Interviewer: The target is a bacterial diamine N-acetyltransferase: MTILETERLTLRKLSVDDAPFMLDLLNQPSFIQFIGDRGVRTLDDARDFIAKRYIPAYERLGFGIYLTSLKEDQTPIGICGLVKRDGLDDVDVGYAYLPKYWSKGYASESVSAVLAYARDELGIHRILGITTPDNTGSIRVLEKAGLKFERMVTLPGEEADLKLFAMDV

The starting binder is a nanobody: EVQLQASGGGLVQPGGSLRLSCAASGITFRNYFFSWYRQAPGKQREVVATILSNGRTIYQDSVEGRFTISRDMAKNTVYLQMNSLKPEDTAVYFCNAGGDGIFSKDYWGQGTQVTVSS

Predicted starting complex, target first:
């Protein structure tokens, strides 16, 4: 079920049938570097991961992380959406794309659409973004979408500081 | 400081019952799913039961109908009621908590031993 569309992308809720794509994404070296290793190694692990972490959020919160696919052929290329996490007062936007789809403007396109969706459909008027200080690609995506750096933050249970960006929408 | 403290293990005869508890602190409890895992000697750790952040439950086939996972939101505690215990349920049981989405890490409690023997 499509949540929103952009010029080139569709965003929809994940289902357990997306496990092959998620297994590939979660094991990308870049994903592990910037987001972390989730220990997902098999299709069953990926189905379990989706069922436990993504699907319940849609019902409980009314939002979550969505599968991003190319509109023209429905090829899945990444994920993008909203997260409500401990340690932050407001929701944050998150995304991850397969490396072969980087530098094509897809992340900026989906992030901007998610921000507009949050404002217009969810009534959310302040949105955060967090990233490691060395993730220059993520910083550019957040800044291009209109988020501005506010402060460093350390999340509960973490030792590393992250850059926190924010936008009033 | 996130902490998961598991308790309630023990020695029980086949057909008996035990109730495991996992008290959570340092997290916003309602935002997490919780699982009980078990690990028998020489075997890989396996998930036994999960209660999702929306309250839905998932069980391993071998325990469905015998085990019940539940939570008490006021006490920030997850329970595993284990009935009709069998020798093959003998294992160390671990409590696990995971956050929503791709960006949250898991937390693990220390194990509590369950031994089912005649």

Where do they meet?

Designer: On a largely basic surface. Numbering each chain sequentially, the nanobody's CDR1 and CDR2 face a target helix bearing K52, R53 and R60, while CDR3 reaches hydrophobic residues near the target's R38 and R85 loops. Every structure and binding verdict here comes from computation, not experiment. Each trial edits the best design so far, called the reference.

Interviewer: What does R56N+G99P+F103Y do to the starting nanobody?

Designer: Predicted affinity rises, making this the reference. In CDR2, N56 gives up a salt bridge to target E59. In CDR3, P99 keeps the backbone hydrogen bond to target R53 and may stiffen the loop, while Y103 still lies against target I35, V83 and R85 but loses G94 and R38. The binder shifts: its T28 releases target D86, its Y37 bonds to target K52, and its V47 and T50 engage target D48. No single edit can take the credit.

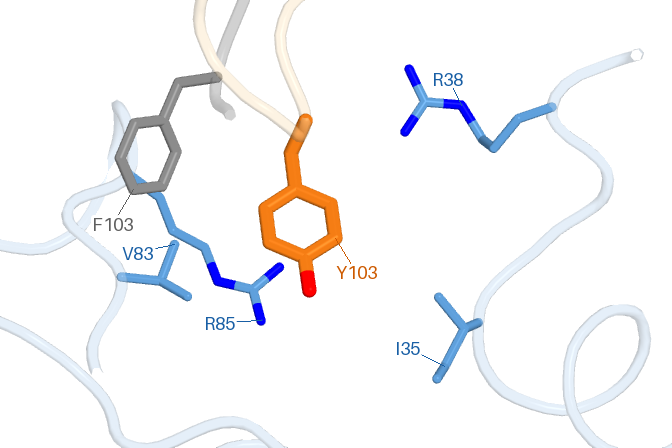
F103Y near target I35, R38, V83 and R85, with the old binder laid onto the new pose, the old side chain gray, the new orange and target residues blue. Dashes in these pictures mark polar contacts in a single prediction; a bond that most other predictions lack is treated as absent in the text.

Interviewer: And F33V+D100S+G101D?

Designer: It ranks far worse, with no reliable docking. In the reference, F33 of CDR1 rests against target K52 and R53, D100 forms a salt bridge with target R60, and the G101 backbone bonds to target R53. Shrinking the ring or removing the bridge could be responsible.

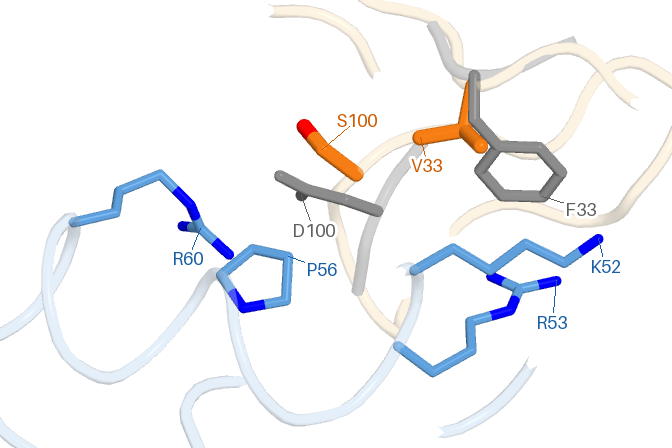
D100S and F33V overlaid on the reference pose, with target K52, R53, P56 and R60.

Interviewer: What about R30S alone?

Designer: The modelled interaction gets far weaker, and the binder's placement becomes uncertain. This CDR1 arginine has no lasting contact with the target, so the contacts don't explain the result.

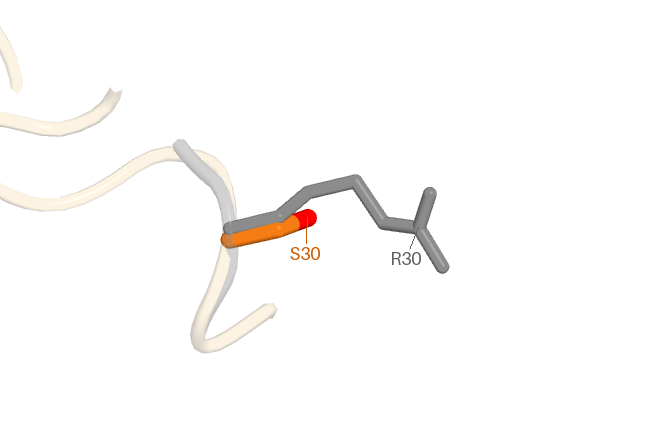
R30S overlaid on the reference pose, with no target residue near enough to draw.

Interviewer: How does F33D+T50H+Y103Q fare?

Designer: It is expected to be a far weaker binder, and no dependable complex emerges. It removes the aromatic rings facing target K52 and V83, and replaces the CDR2 threonine that bonds to target D48. Any of these losses might matter.

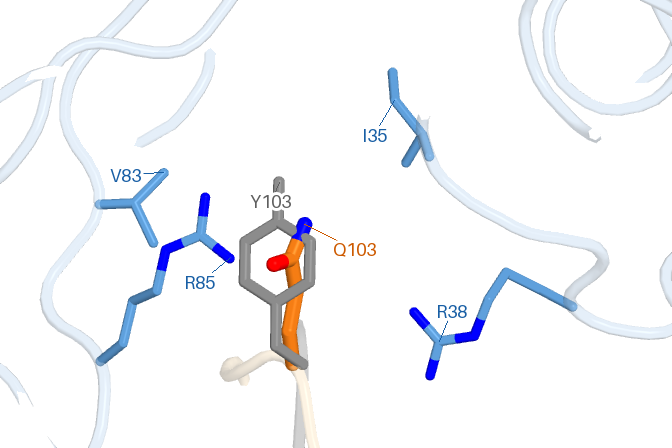
Y103Q overlaid on the reference pose, with target I35, R38, V83 and R85.

Interviewer: Next is S35R+D100N+G101H.

Designer: Predicted affinity falls steeply, leaving the binding mode unresolved. The binder's S35 hydrogen-bonds to target K52, so arginine there would bring positive charges together. N100 cannot keep the salt bridge to target R60, and H101 adds bulk beside target R53.

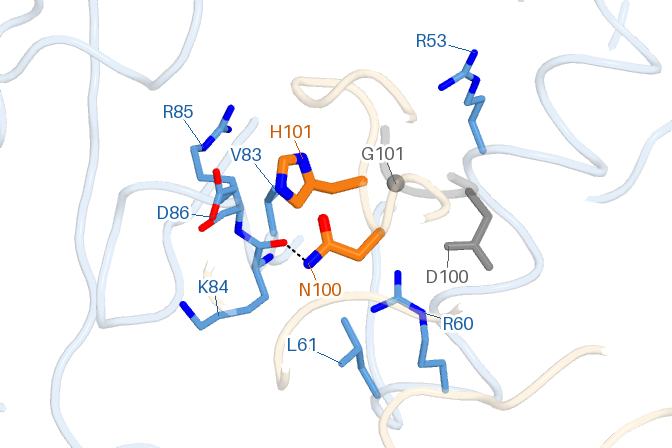
G101H and D100N, with target R53, R60, V83 and R85 among the residues drawn.

Interviewer: What happens with L52T+P99G+Y103F?

Designer: The modelled interaction gets weaker. In CDR2, T52 keeps target K52 and adds P56. F103 regains target G94 and bonds to R85 through the backbone, but G99 only grazes target R53. The binder shifts, recovering its T28 bonds to target D86 while losing its hold on target D48. With two earlier edits reversed, this suggests that P99, Y103 or both help, though L52T clouds the comparison.

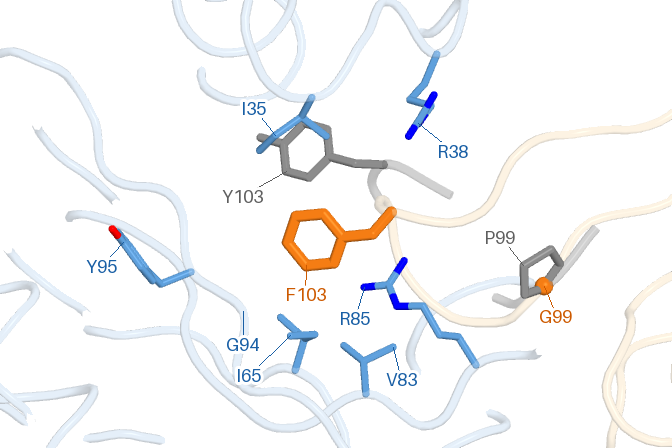
Y103F and P99G, the old binder laid onto the new pose, with target I35, V83, R85 and G94 among those drawn.

Interviewer: And F33I+L52V+G101L?

Designer: This is expected to reduce affinity greatly, and the docking is unreliable. The binder's F33 and L52 both touch target K52, and both shrink, while leucine adds bulk where G101 bonds to target R53. Isoleucine may be a poor substitute for a flat ring, but that edit isn't isolated.

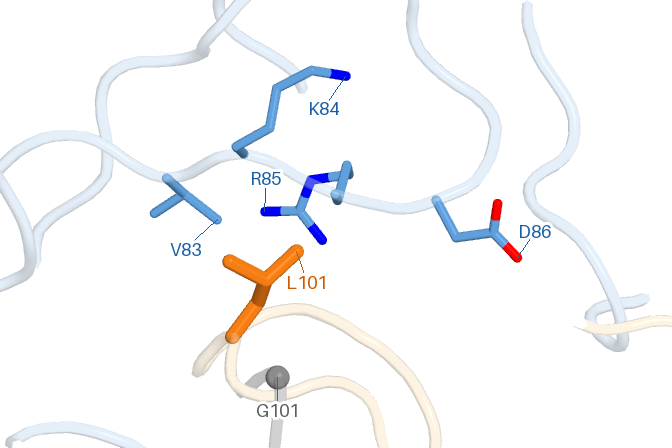
G101L with target V83, K84, R85 and D86.

Interviewer: What comes of F33D+P99Y+I102D?

Designer: It ranks far worse and yields no trustworthy complex. Besides losing the F33 ring and the proline beside target R53, it puts a charge where I102 of CDR3 nestles against target Y54 and I65. Burying a carboxylate among such groups is usually costly.

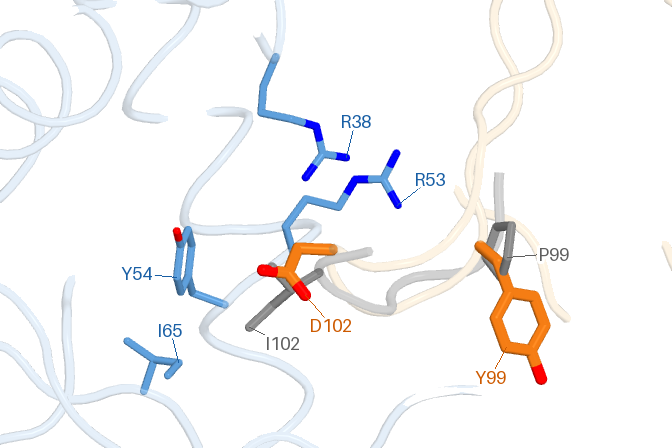
I102D and P99Y overlaid on the reference pose, with target R38, R53, Y54 and I65.

Interviewer: Then F33E+L52T+P99Y?

Designer: Predicted affinity again falls sharply, with no clear placement. Glutamate might seem suited to target K52 and R53, but their long hydrocarbon stems may prefer the F33 ring. The smaller T52 and bulky Y99 alter contacts with those same residues, so the cause stays open.

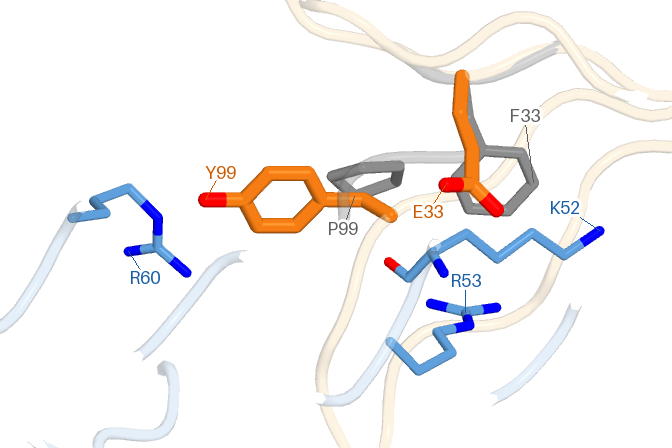
P99Y and F33E overlaid on the reference pose, with target K52, R53 and R60.

Interviewer: What does Y32W do?

Designer: It is expected to enhance affinity, and joins the reference. Neither the tyrosine nor the tryptophan touches the target consistently here, so contacts offer no explanation. The larger ring could support CDR1, but that is conjecture.

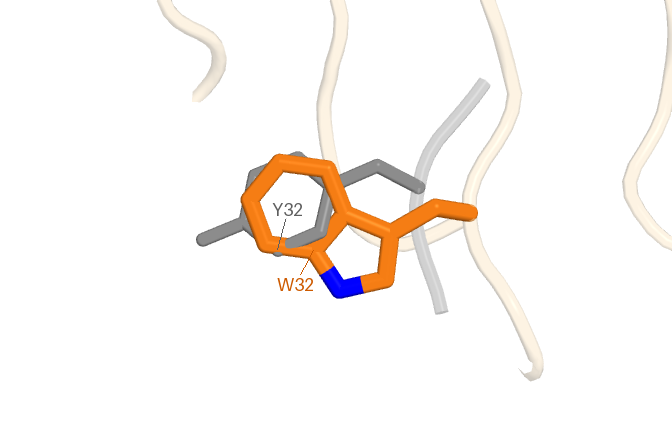
Y32W, with no target residue near enough to draw.

Interviewer: And I102D by itself?

Designer: The modelled interaction gets far weaker. Isoleucine lies against target Y54 and I65 and bonds through the backbone to R38. Aspartate loses all of that, making a backbone bond to target R53 instead. The binder's Y103 also leaves target R85 for R38 and Y54. This isolated edit suggests a hydrophobic recess, despite the positive charges around it.

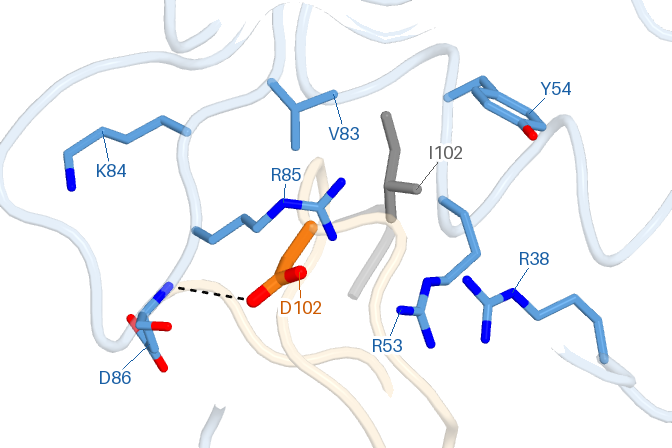
I102D with target R38, R53, Y54, V83, K84, R85 and D86.

Interviewer: How about F33E+T50N+I102T?

Designer: It is expected to be a much weaker binder, and its position is uncertain. The F33 ring goes, the T50 bond to target D48 is put at risk, and threonine offers target Y54 and I65 less nonpolar surface than I102 does. Their separate costs are unknown.

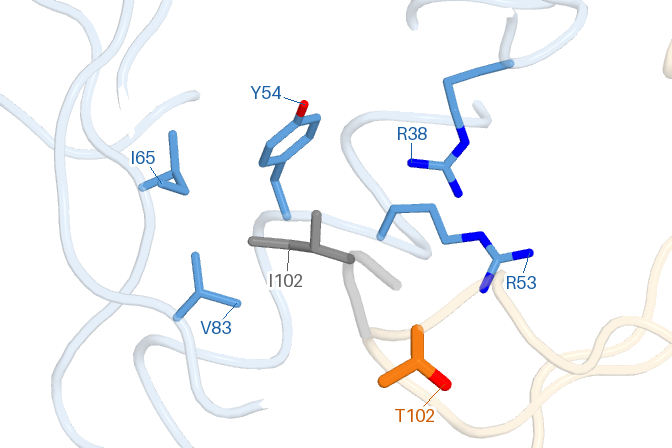
I102T overlaid on the reference pose, with target R38, R53, Y54, I65 and V83.

Interviewer: What follows from L52V+G101D+S104T?

Designer: Predicted affinity rises, and all three edits enter the reference. V52 preserves leucine's contacts with target A51 and K52. D101 keeps the backbone bond to target R53 and adds a salt bridge to it. T104, also in CDR3, keeps its backbone bond to target R53 and gains one to R38. Nearby, the binder's I102 reaches target V83 and its Y103 engages target K84, although its Q60 leaves target D44.

The new charge pairing is a plausible contributor, but isn't isolated. L52V and G101D each appeared earlier in poorly ranked combinations, so a group's result cannot be pinned on every member.

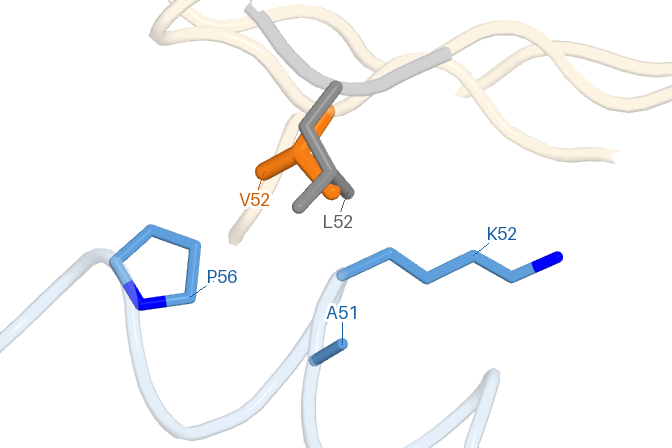
L52V with target A51, K52 and P56.

Interviewer: And T50K?

Designer: It ranks far worse, without a credible docked structure. The binder's T50 bonds to target D48 and sits against K52. Lysine could in principle pair with that aspartate, but it is probably too long for the space and would bring its charge close to target K52.

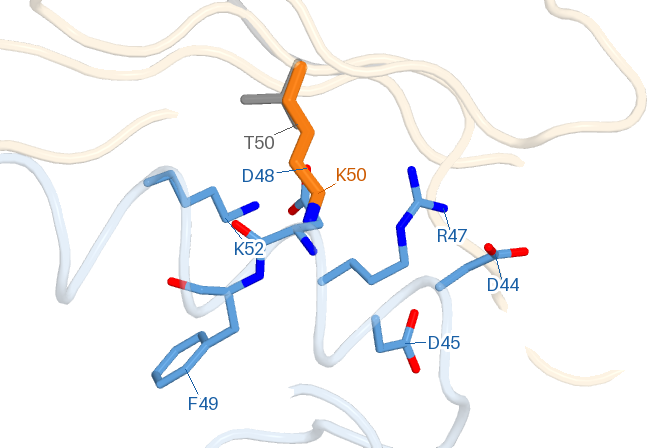
T50K overlaid on the reference pose, with target D48 and K52 among the residues drawn.

Interviewer: What about S35T?

Designer: Predicted affinity is about the same, so S35 stays. Threonine keeps a hydroxyl and the hydrogen bond to target K52, apparently with room for its methyl group. Elsewhere, the binder's D61 moves away from the like-charged target D44, and its Y103 no longer leans on target K84.

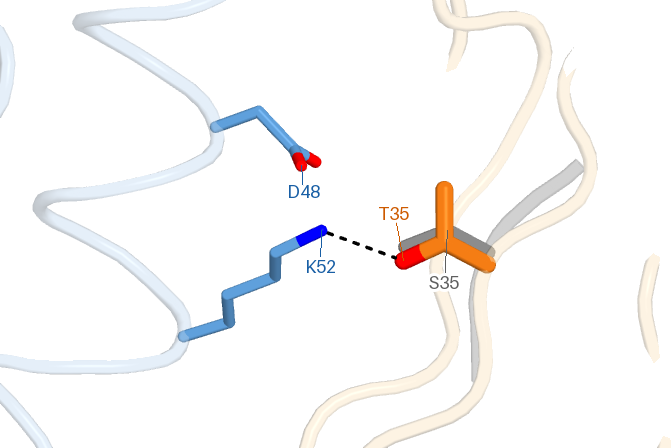
S35T with target D48 and K52.

Interviewer: How does I58D+D100Y+I102L fare?

Designer: It is expected to reduce affinity greatly, and no convincing arrangement appears. Aspartate replaces the CDR2 isoleucine resting against target R47, and Y100 forfeits the salt bridge to target R60. L102 stays hydrophobic but presents a different shape to target Y54, I65 and V83. Whether leucine alone would be tolerated is unknown.

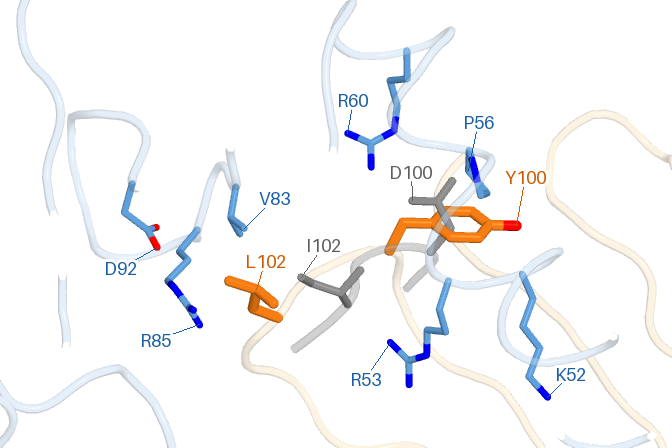
I102L and D100Y overlaid on the reference pose, with target R53, P56, R60 and V83 among those drawn.

Interviewer: And D100E+Y103F+T104S?

Designer: It ranks about level, and the reference stands. E100 still touches target P56, but a backbone bond to R60 replaces the salt bridge. F103 keeps target V83 and R85 while losing the hydrogen bonds to the K84 and D86 backbone. S104 retains threonine's backbone bonds. The binder's D101 loses its bridge to target R53 and its I102 slips from target I65 and V83, while its I58 gains target V16 and D48. Those gains may compensate, and neither salt bridge looks indispensable.

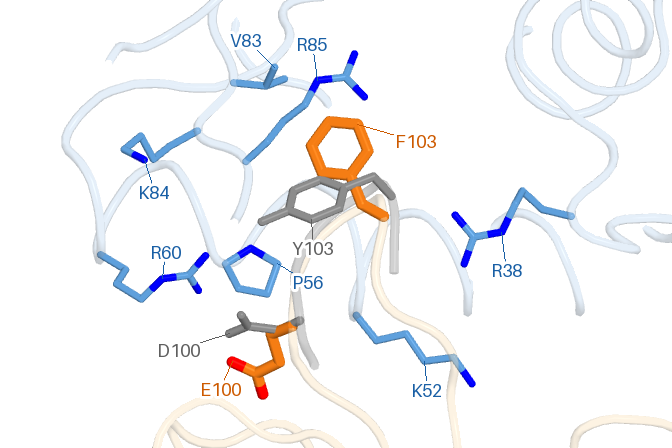
Y103F and D100E, with target P56, R60, V83, K84 and R85 among the residues drawn.

Interviewer: What does S35Y+D100Q+D101G do?

Designer: The modelled interaction gets far weaker, and the docking is doubtful. Tyrosine may crowd the spot where S35 bonds to target K52. The other edits strip away the negative charges facing target R60 and R53, which could matter even where particular salt bridges don't.

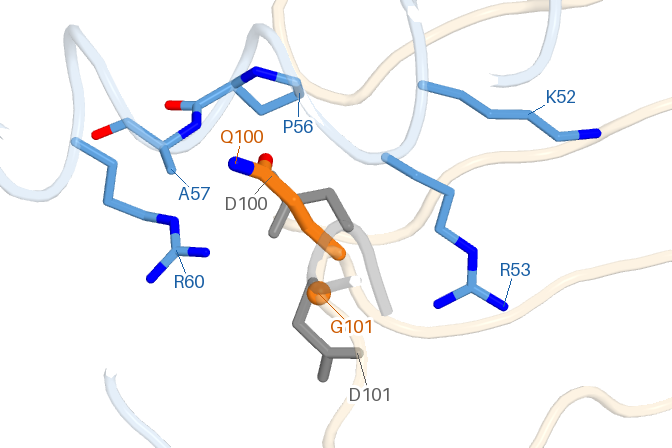
D100Q and D101G overlaid on the reference pose, with target K52, R53, P56, A57 and R60.

Interviewer: Which design comes out best overall?

Designer: The one carrying Y32W+L52V+R56N+G99P+G101D+F103Y+S104T. It ranks far better than the start, and its interface is predicted with confidence.

Its sequence is: EVQLQASGGGLVQPGGSLRLSCAASGITFRNWFFSWYRQAPGKQREVVATIVSNGNTIYQDSVEGRFTISRDMAKNTVYLQMNSLKPEDTAVYFCNAGPDDIYTKDYWGQGTQVTVSS

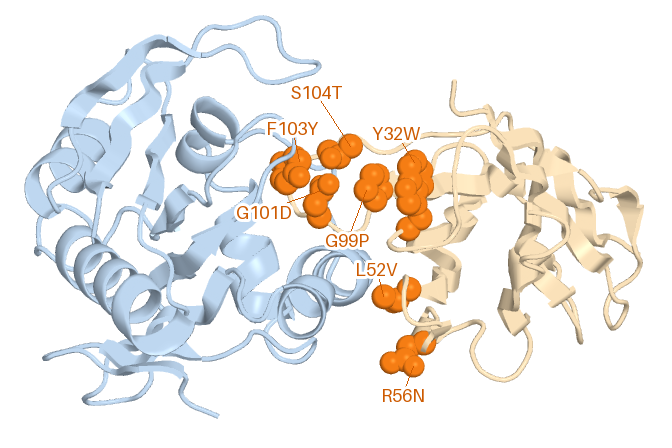
The final complex, target pale blue and binder pale orange, with side chains that differ from the start as orange spheres.

Interviewer: So what does this target want from a binder?

Designer: The predictions favor a CDR3 combining hydrophobic and acidic side chains. The binder's I102 fills the recess at target Y54, I65 and V83, and an aromatic at 103 covers target V83 and R85. Acidic residues at binder positions 100, 101 and 106 face target R60 and R53, while the backbone of P99, I102 and T104 holds target R53 and R38.

Along the target helix, they favor a snug fit around K52. The binder supplies the F33 ring, a small hydroxyl at 35, framework Y37, an aliphatic residue at 52, and T50, which also bonds to target D48. The binder's R30 and W32 are favored too, for reasons the contacts don't reveal.

The clearest things to avoid are aspartate at binder position 102, lysine at 50 and serine at 30. Replacing F33, putting a large residue at 35 or neutralizing 100 also goes with much weaker predicted binding, though those edits only ever appear in combinations.